Engineer: The surface this nanobody covers is a patch of strands and loops, part nonpolar and part charged, on a cupin superfamily mannose-6-phosphate isomerase from Actinomycetes.

The target, possibly one domain of the protein, is: MAYYFPGADGVERSFSGVTIRNLIAGPERTVSVAAVNLDGVHPPSISKLSDRAYYIIHGEVEVTVGSETFVASSGDAVFVPKTTRHSLVGKAEYVVVNVPPFDPSAEEAAD

The starting binder is: EVQLVESGGGLVQPGRSLTLSCAASGFSVSDYAMTWYRQAPGKQRELVAFIHNRIISYADSVKGRFTISRDNAKNSIYLQMNSLRPEDTALYYCAAINPEKATFSNLGIYWGQGTQVTVSS

In silico complex, binder last:
């Protein structure tokens, strides 16, 4: 089992204003970690599986979790319980942690 | 129907100013994430300025020179461009995203037709 994940080795994927670099991933672990650059809108979504924590490294983002909306900036954290609708809008760099690990099959678009 | 109409572009000398306007219809600019983009010849389209609710951000290359603003009564956004440089020459686009209907596979970006800004001696 690997313990060290150099940022330069992270696999990047981009989706219209969202760039995700996966650092710790895979179903064999208890947690996943990704670094994200957001430049615009992270659409409303729901994880059916994972609790999710965001830590804002740089920038500012309006975060909606359930019915609550707040602005998160550098050094702030946001917790999103599983099955809870959330979205982020702004320009920011952040880390996202999923417990258990991110599973794309457990993601729903939130209407 | 959603429409975005940009205006205010033109040919100006370096160091001068221009104000771009984007008039929106079919939605309220206060409800959408509104963006100015630009595309220079041979380059990728880049974000210039963004406004959504209280959040305003700028590309590093324009910070301190450009100002985005919103007028809800006129349902418009503006880009005040000061201290213009030849490298600001580009086609400037207004763009809008409904943050509540966007998805990862389709942000649903509405684009204007663009307005040309040329900074030349």
């Amino acid at each position: 089992m690997a313990y060290y994940f150099p940022g330069a080795d992270g696999v990047e994927r981009s989706f219209s204003g969202v760039t995700i670099r996966n650092l710790i991933a895979g179903p064999e672990r208890t947690v996943s970690v990704a670094a994200v650059n957001l430049d615009g809108v992270h659409p409303p979504s729901i994880s059916k599986l994972s609790d999710r924590a965001y830590y804002i490294i740089h920038g500012e983002v309006e975060v909606t979790v359930g019915s609550e909306t707040f602005v998160a900036s550098s050094g702030d954290a946001v917790f999103v319980p599983k099955t809870t609708r959330h979205s982020l809008v702004g320009k920011a760099e952040y880390v996202v942690v999923n417990v258990p690990p991110f599973d794309p099959s457990a993601e729903e678009a939130a209407d | 129907e959603v429409q975005l109409v940009e205006s205010g572009g033109g040919l100006v000398q370096p160091g001068r100013s221009l104000t771009l306007s984007c008039a929106a219809s079919g939605f309220s600019v206060s409800d959408y994430a509104m963006t100015w983009y630009r595309q220079a010849p041979g380059k990728q389209r880049e974000l210039v300025a963004f406004i959504h609710n209280r959040i305003i951000s700028y590309a590093d290359s324009v910070k301190g020179r450009f100002t985005i603003s919103r007028d809800n009564a006129k349902n418009s956004i503006y880009l005040q461009m000061n201290s213009l440089r030849p490298e600001d020459t580009a086609l400037y686009y207004c763009a809008a995203i409904n943050p509540e209907k966007a998805t990862f596979s389709n942000l649903g970006i509405y684009w204007g037709q663009g307005t040309q800004v040329t900074v030349s001696s």

Analyst: Every structure and outcome here is a computed view of the interface, not a laboratory measurement. Numbering runs sequentially along each chain and follows no antibody scheme. Each variant is made from the baseline, the best design so far, and compared with it.

Engineer: Does mutating the binder's glutamate 100 to serine increase binding, decrease it or leave it unchanged?

Analyst: It decreases predicted binding. Glu100, in the CDR3 loop, forms a salt bridge with target Arg85, whereas the serine variant has no reliable pose. A short, neutral side chain probably cannot replace that charge pairing. Glu100 stays.

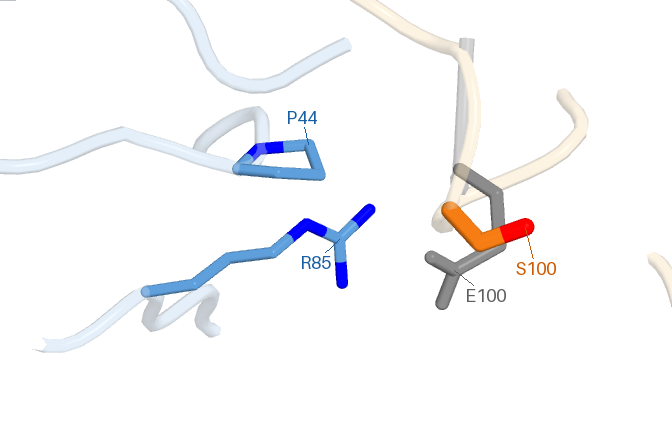
Glutamate 100 to serine, with the old side chain in gray, the new one in orange, and target Pro44 and Arg85 in blue. Throughout, dashed lines are the polar contacts of just the one model drawn; only those that persist from model to model count as bonds in the text.

Engineer: After proline 99 to valine, does binding go down?

Analyst: No, predicted binding rises sharply. In CDR3, Pro99 only grazes target Val41, Pro44 and Val89, while Val99 packs against both valines, apparently a better nonpolar fit. Binder Glu100 gains a backbone hydrogen bond to target Arg85, Phe104 reaches target Phe15, and Leu107 reaches target Val41, though Phe50 leaves target Gly90. Removing proline's constraint may let the loop settle. This becomes the baseline.

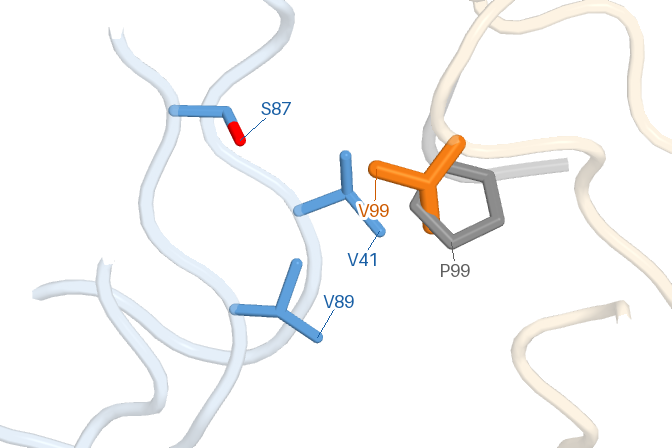
Proline 99 to valine, beside target Val41, Ser87 and Val89.

Engineer: Does leucine 107 to serine make it bind better?

Analyst: No, it is predicted to bind worse. Leu107 in CDR3 rests on target Ser16, Val41 and Pro43, and serine holds no steady contact. Binder Phe104 picks up target Val18 and Asn106 hydrogen-bonds to target Ser16, but these seem not to repay the lost packing. Leu107 stays.

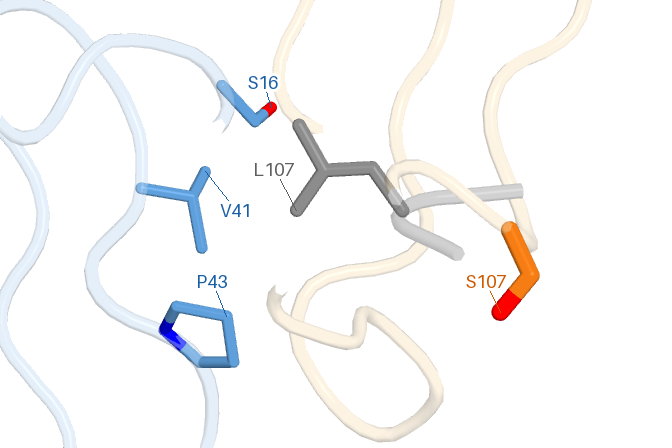
Leucine 107 to serine, beside target Ser16, Val41 and Pro43.

Engineer: Is histidine 52 to phenylalanine, with threonine 103 to valine, worth pursuing?

Analyst: No, predicted binding is far worse. His52 in CDR2 hydrogen-bonds to target Glu62 and lies against target Val89, while Thr103 in CDR3 brushes target Pro43 and Ala109. Both mutations remove polar groups, but the variant cannot be placed confidently and neither can be blamed alone. Both are dropped.

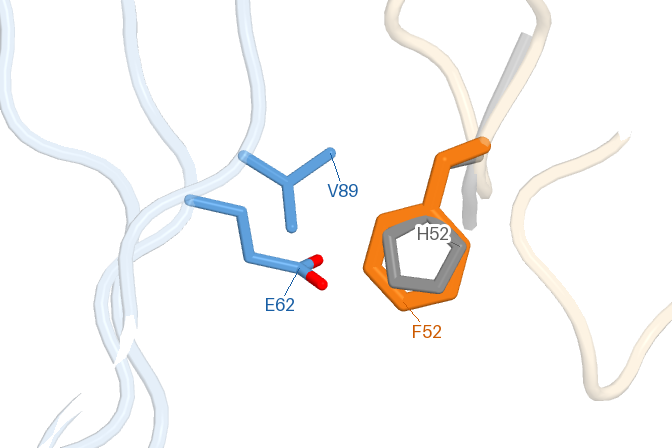
Histidine 52 to phenylalanine, with target Glu62 and Val89.

Engineer: How would you classify the effect of isoleucine 55 to histidine plus alanine 102 to isoleucine?

Analyst: A large predicted decrease. Ile55 in CDR2 lies across target Glu60, Val61, Glu62 and Val71, and Ala102 in CDR3 sits on target Pro43. No dependable pose emerges for the variant. Histidine may pack poorly on the strands, or isoleucine may crowd the proline. The baseline holds.

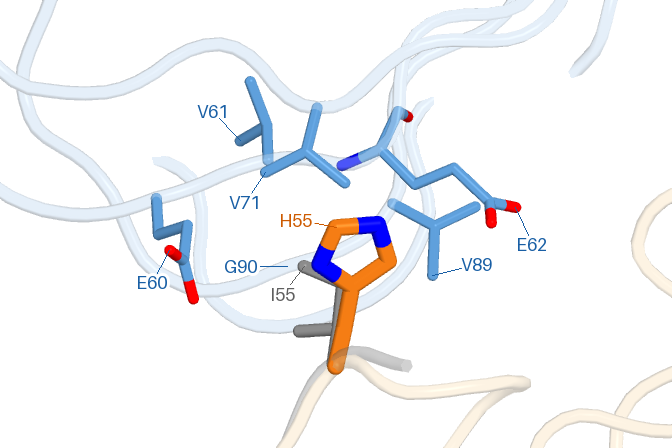
Isoleucine 55 to histidine, overlaid on the baseline pose by target Glu60, Val61, Glu62 and Val71.

Engineer: Does binding fall with asparagine 53 to arginine and valine 99 to proline?

Analyst: Yes, it is predicted to fall steeply. In CDR2, Arg53 forms a salt bridge with target Glu62, replacing asparagine's hydrogen bond and packing. Pro99 again barely meets target Val41 and Val89. Binder Phe50 regains target Gly90, but Glu100 loses its backbone bond to target Arg85 and Leu107 loses target Val41. This reverses much of the earlier gain, so proline is the likelier cause, though arginine is untested alone. Neither is kept.

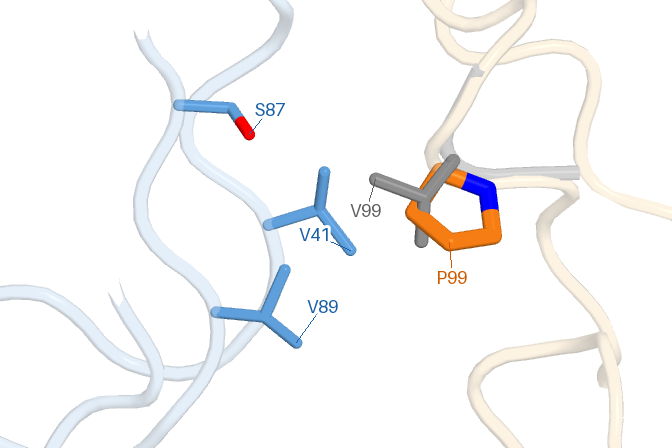
Valine 99 to proline, near target Val41, Ser87 and Val89.

Engineer: Do phenylalanine 50 to aspartate and leucine 107 to alanine improve binding?

Analyst: No, modelled binding is much worse. Phe50 in CDR2 covers target Gly40 and Val89, and Leu107 covers target Ser16, Val41 and Pro43. The variant has no convincing pose, plausibly because it strips away two hydrophobic side chains and puts a charge by a nonpolar patch. The baseline stands.

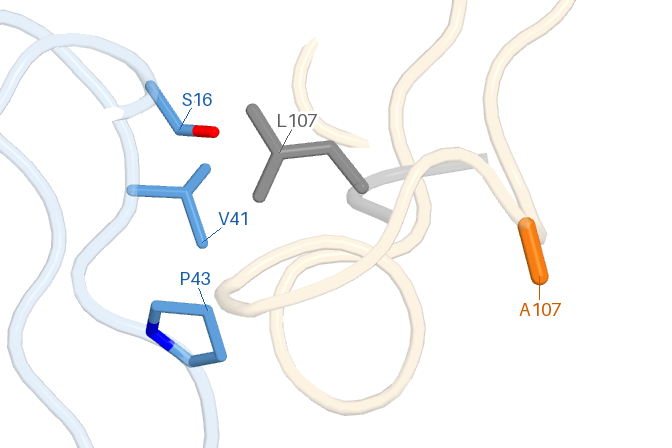
Leucine 107 to alanine, overlaid on the baseline pose by target Ser16, Val41 and Pro43.

Engineer: Is the variant with alanine 33 to leucine and phenylalanine 50 to leucine worth taking further?

Analyst: Yes, it is predicted to bind better. Ala33 in CDR1 hardly reaches target Val41, but Leu33 packs against target Gly40, Val41 and Val89. Leu50 sits on target Gly90, giving up phenylalanine's contacts, and binder Ile55 loses target Val71. The longer residue at 33 seems to take over the surface that the smaller one at 50 vacates. They enter the baseline as a pair.

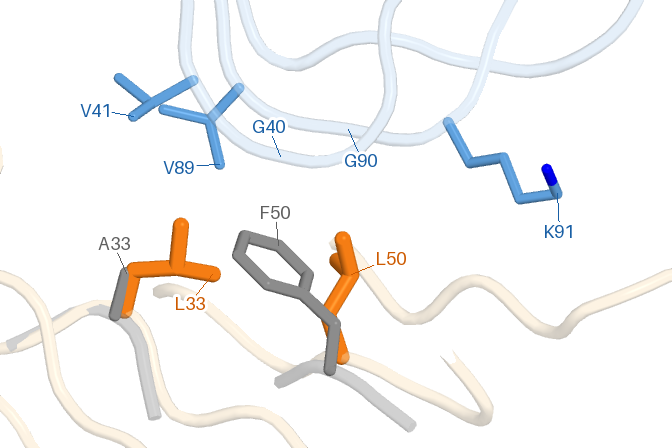
Alanine 33 to leucine and phenylalanine 50 to leucine, with target Gly40, Val41, Val89 and Gly90.

Engineer: For leucine 50 to glutamate, is binding increased, decreased or unchanged?

Analyst: Greatly decreased, in the prediction. Leu50 rests on target Gly90, and with glutamate the binder's placement becomes uncertain. Glycine offers no countercharge, so burying a carboxylate there is probably costly. Leu50 stays.

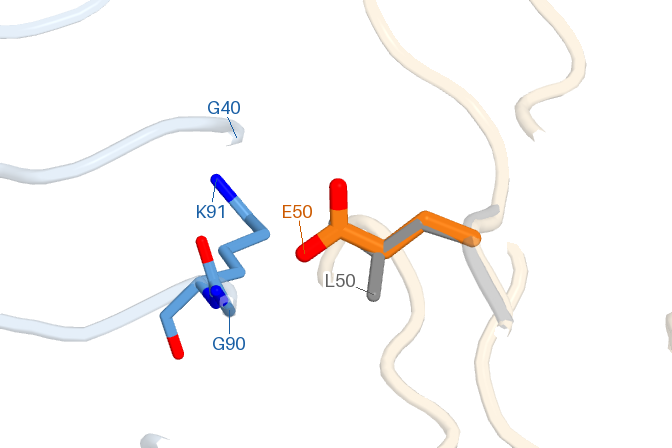
Leucine 50 to glutamate, overlaid on the baseline pose by target Gly40, Gly90 and Lys91.

Engineer: Does binding drop after glutamate 100 to glycine and phenylalanine 104 to tyrosine?

Analyst: Yes, a large drop is predicted. In CDR3, Glu100 pairs with target Arg85 and Phe104 nestles against target Phe15, His42 and Pro43. The variant has no trustworthy pose. Glycine removes the charge, as serine does, and may loosen the loop; any cost of tyrosine's hydroxyl cannot be separated out. Neither is carried forward.

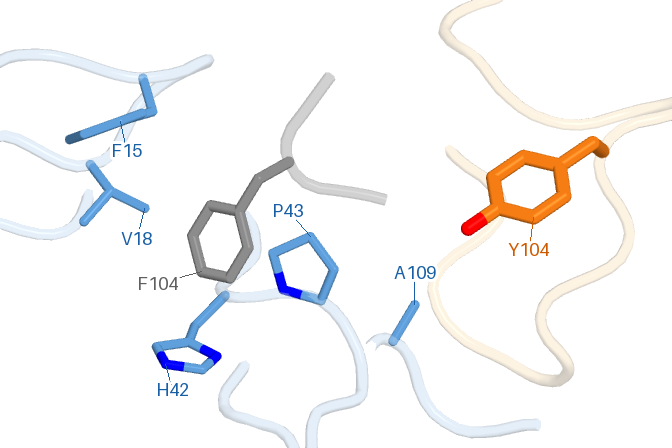
Phenylalanine 104 to tyrosine, overlaid on the baseline pose by target Phe15, His42 and Pro43.

Engineer: Does tyrosine 58 to leucine, with alanine 102 to tyrosine, help binding?

Analyst: No, computed binding is far worse. Tyr58 in CDR2 only skims target Lys91, Ala102 meets target Pro43, and the variant cannot be positioned reliably. A bulky residue at 102 again accompanies a loss, which suggests limited room, but each case includes another mutation. The baseline is unchanged.

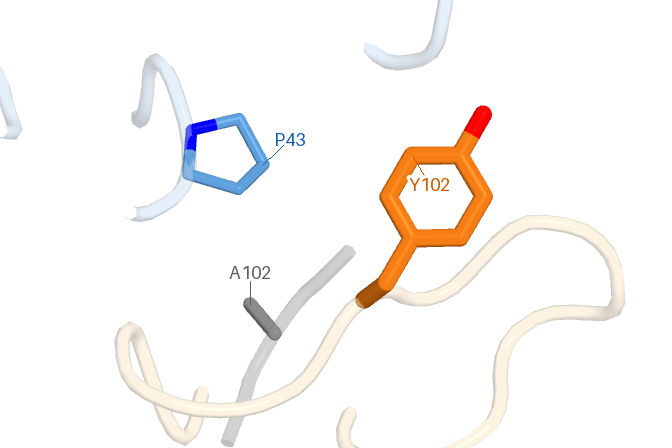
Alanine 102 to tyrosine, overlaid on the baseline pose by target Pro43.

Engineer: Is leucine 33 to tryptophan plus tyrosine 58 to glutamine worth pursuing?

Analyst: No, it is expected to bind far worse. Leu33 fits against target Gly40, Val41 and Val89, where tryptophan may be too large, though there is no firm pose to show it. Binder Tyr58 could also matter more than its faint contact with target Lys91 suggests. Both mutations are dropped.

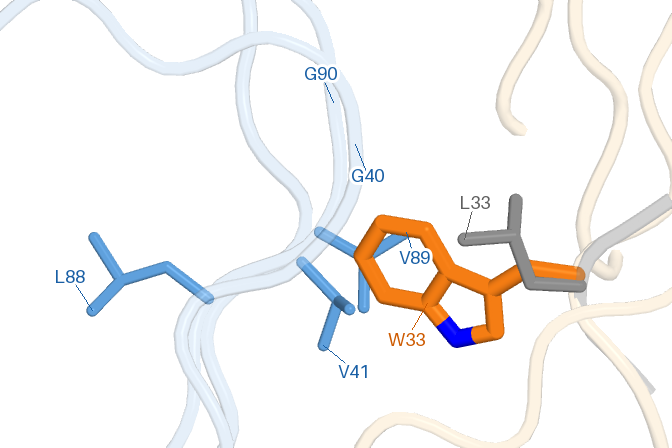
Leucine 33 to tryptophan, overlaid on the baseline pose by target Gly40, Val41 and Val89.

Engineer: How do you classify leucine 33 to valine together with leucine 50 to asparagine?

Analyst: As a large decrease in predicted binding. Val33 keeps target Val41 and Val89 but loses Gly40, and Asn50 only brushes target Gly40 and Gly90. Binder Ile55 gains target Val71 while leaving Glu60 and Val61. A shorter side chain and a more polar one together seem to loosen the packing. Both leucines stay.

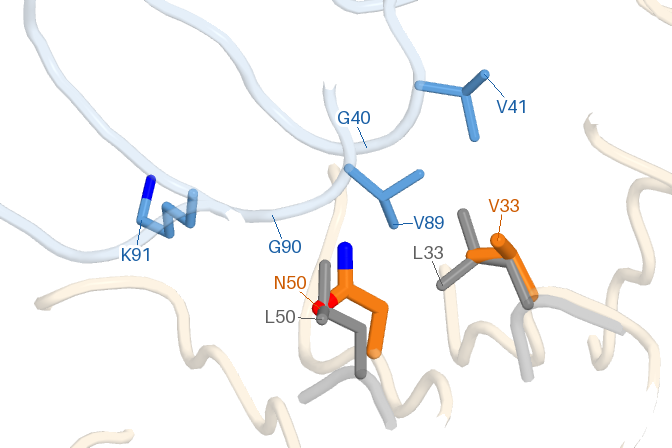
Leucine 33 to valine and leucine 50 to asparagine, with target Gly40, Val41, Val89 and Gly90.

Engineer: Does serine 28 to threonine lower binding?

Analyst: No, predicted binding stays about level. Neither residue at this CDR1 position makes lasting contact with the target, so the added methyl group presumably has nothing to pack against. The baseline keeps Ser28.

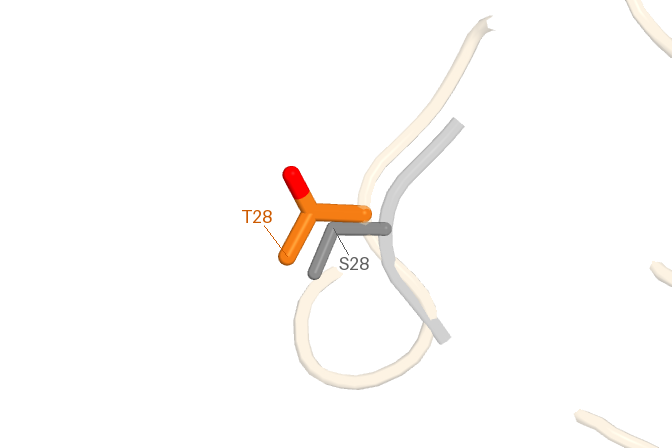
Serine 28 to threonine, with no target residue close enough to draw.

Engineer: Does threonine 103 to proline strengthen binding?

Analyst: No, predicted binding is much weaker. Thr103 scarcely touches target Pro43, yet the proline variant has no credible pose, so contacts do not explain the loss. Proline restricts the backbone and removes its amide hydrogen, which may distort CDR3. Thr103 stays.

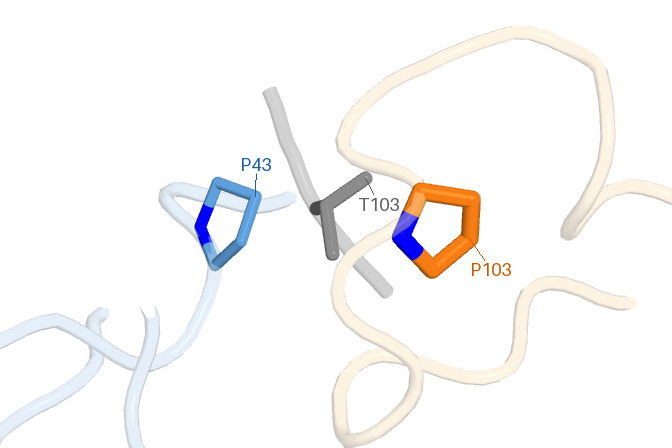
Threonine 103 to proline, overlaid on the baseline pose by target Pro43.

Engineer: Is histidine 52 to arginine with threonine 103 to tryptophan worth following up?

Analyst: No, it is modelled as binding far worse. His52 contacts target Glu62 and Val89, and Thr103 grazes target Pro43, but their larger replacements cannot be placed with confidence. Every variant altering Thr103 fares badly, which hints at a role in loop shape, although arginine may contribute here. The baseline holds.

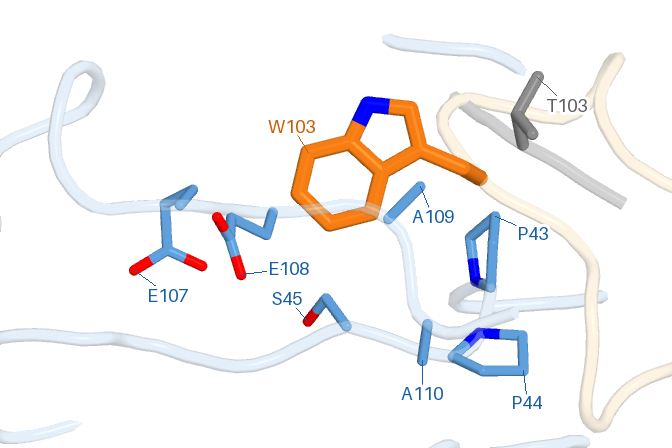
Threonine 103 to tryptophan, near target Pro43, Pro44, Ser45 and Ala109.

Engineer: With aspartate 31 to threonine and histidine 52 to tyrosine, is binding increased, decreased or unchanged?

Analyst: Increased, by prediction. Position 31 in CDR1 has no steady target contact before or after. Tyr52 trades histidine's hydrogen bond to target Glu62 for packing against it and keeps target Val89, while binder Ile55 regains target Val71. The broader ring may cover this surface better, but tyrosine is not isolated, and the earlier phenylalanine pairing shows that a ring guarantees nothing. Both mutations join the baseline.

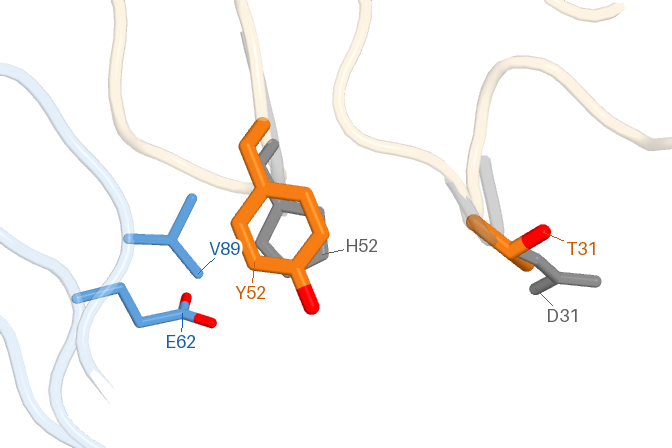
Histidine 52 to tyrosine and aspartate 31 to threonine, with target Glu62 and Val89.

Engineer: After tyrosine 52 to arginine, does binding go down?

Analyst: Yes, predicted binding goes down. Arg52 forms a salt bridge with target Glu62 and still meets target Val89, but binder Ile55 loses target Val71 and Ser57 loses target Lys91. The charge pair apparently does not make up for the ring and the packing around it. Tyr52 stays.

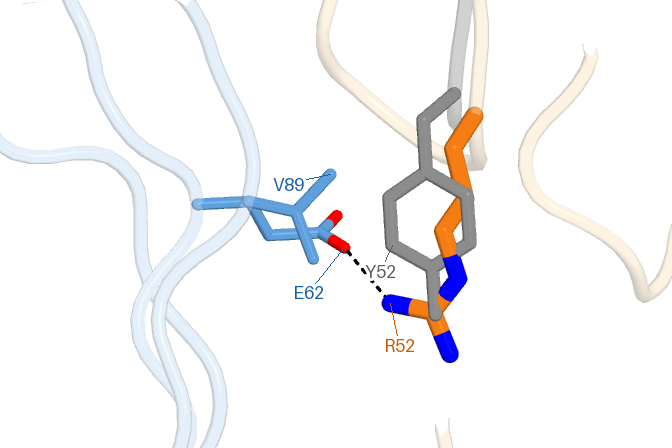
Tyrosine 52 to arginine, beside target Glu62 and Val89.

Engineer: Do isoleucine 97 to threonine and lysine 101 to arginine make it bind better?

Analyst: No, predicted binding is about the same. In CDR3, Ile97 packs against target Val41, which threonine only grazes, and neither residue at 101 holds a target contact. The packing from 97 may therefore be a minor contribution. Neither mutation is adopted.

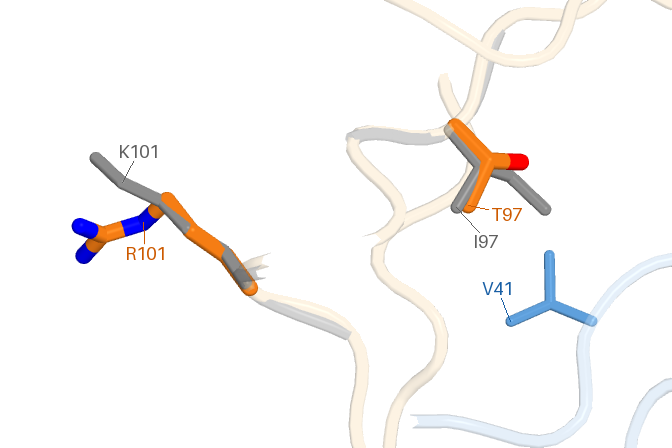
Isoleucine 97 to threonine and lysine 101 to arginine, with target Val41.

Engineer: Which design is best overall?

Analyst: The one carrying aspartate 31 to threonine, alanine 33 to leucine, phenylalanine 50 to leucine, histidine 52 to tyrosine and proline 99 to valine. It is predicted to bind far better than the starting design, with moderate confidence in the modelled interface.

Its sequence is: EVQLVESGGGLVQPGRSLTLSCAASGFSVSTYLMTWYRQAPGKQRELVALIYNRIISYADSVKGRFTISRDNAKNSIYLQMNSLRPEDTALYYCAAINVEKATFSNLGIYWGQGTQVTVSS

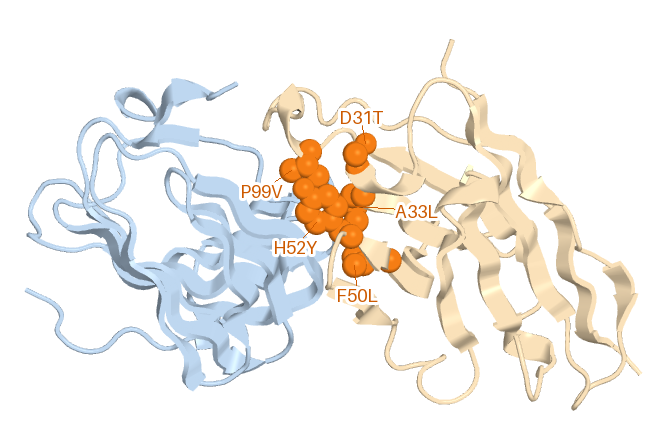
The whole final complex, with the target in pale blue, the binder in pale orange and side chains that differ from the start as orange spheres.

Engineer: What does this target want from a binder?

Analyst: The predictions favor medium-sized nonpolar side chains over target Gly40, Val41, Val89 and Gly90. Binder Val99 gives the clearest single gain, and Leu33 and Leu50 help as a pair. Around target Pro43, they favor keeping the binder's hydrophobic Leu107 and, on evidence from paired mutations only, small Ala102 and aromatic Phe104.

At the charged parts of the site, they favor binder Glu100 opposite target Arg85. Target Glu62 is best served by packing from binder Tyr52 and Ile55 and a hydrogen bond from Asn53. No variant offering it an arginine improves predicted binding, even when a salt bridge forms.

The predictions argue against proline at binder positions 99 and 103, serine at 100 or 107, and an acidic residue at 50. Less certainly, because the mutations come in pairs, they disfavor asparagine at 50, tryptophan at 33, bulk at 102 or 103, and replacing Ile55 or Tyr58. Overall, they favor side chains sized to fit the nonpolar patch, with the salt bridge to target Arg85 kept intact.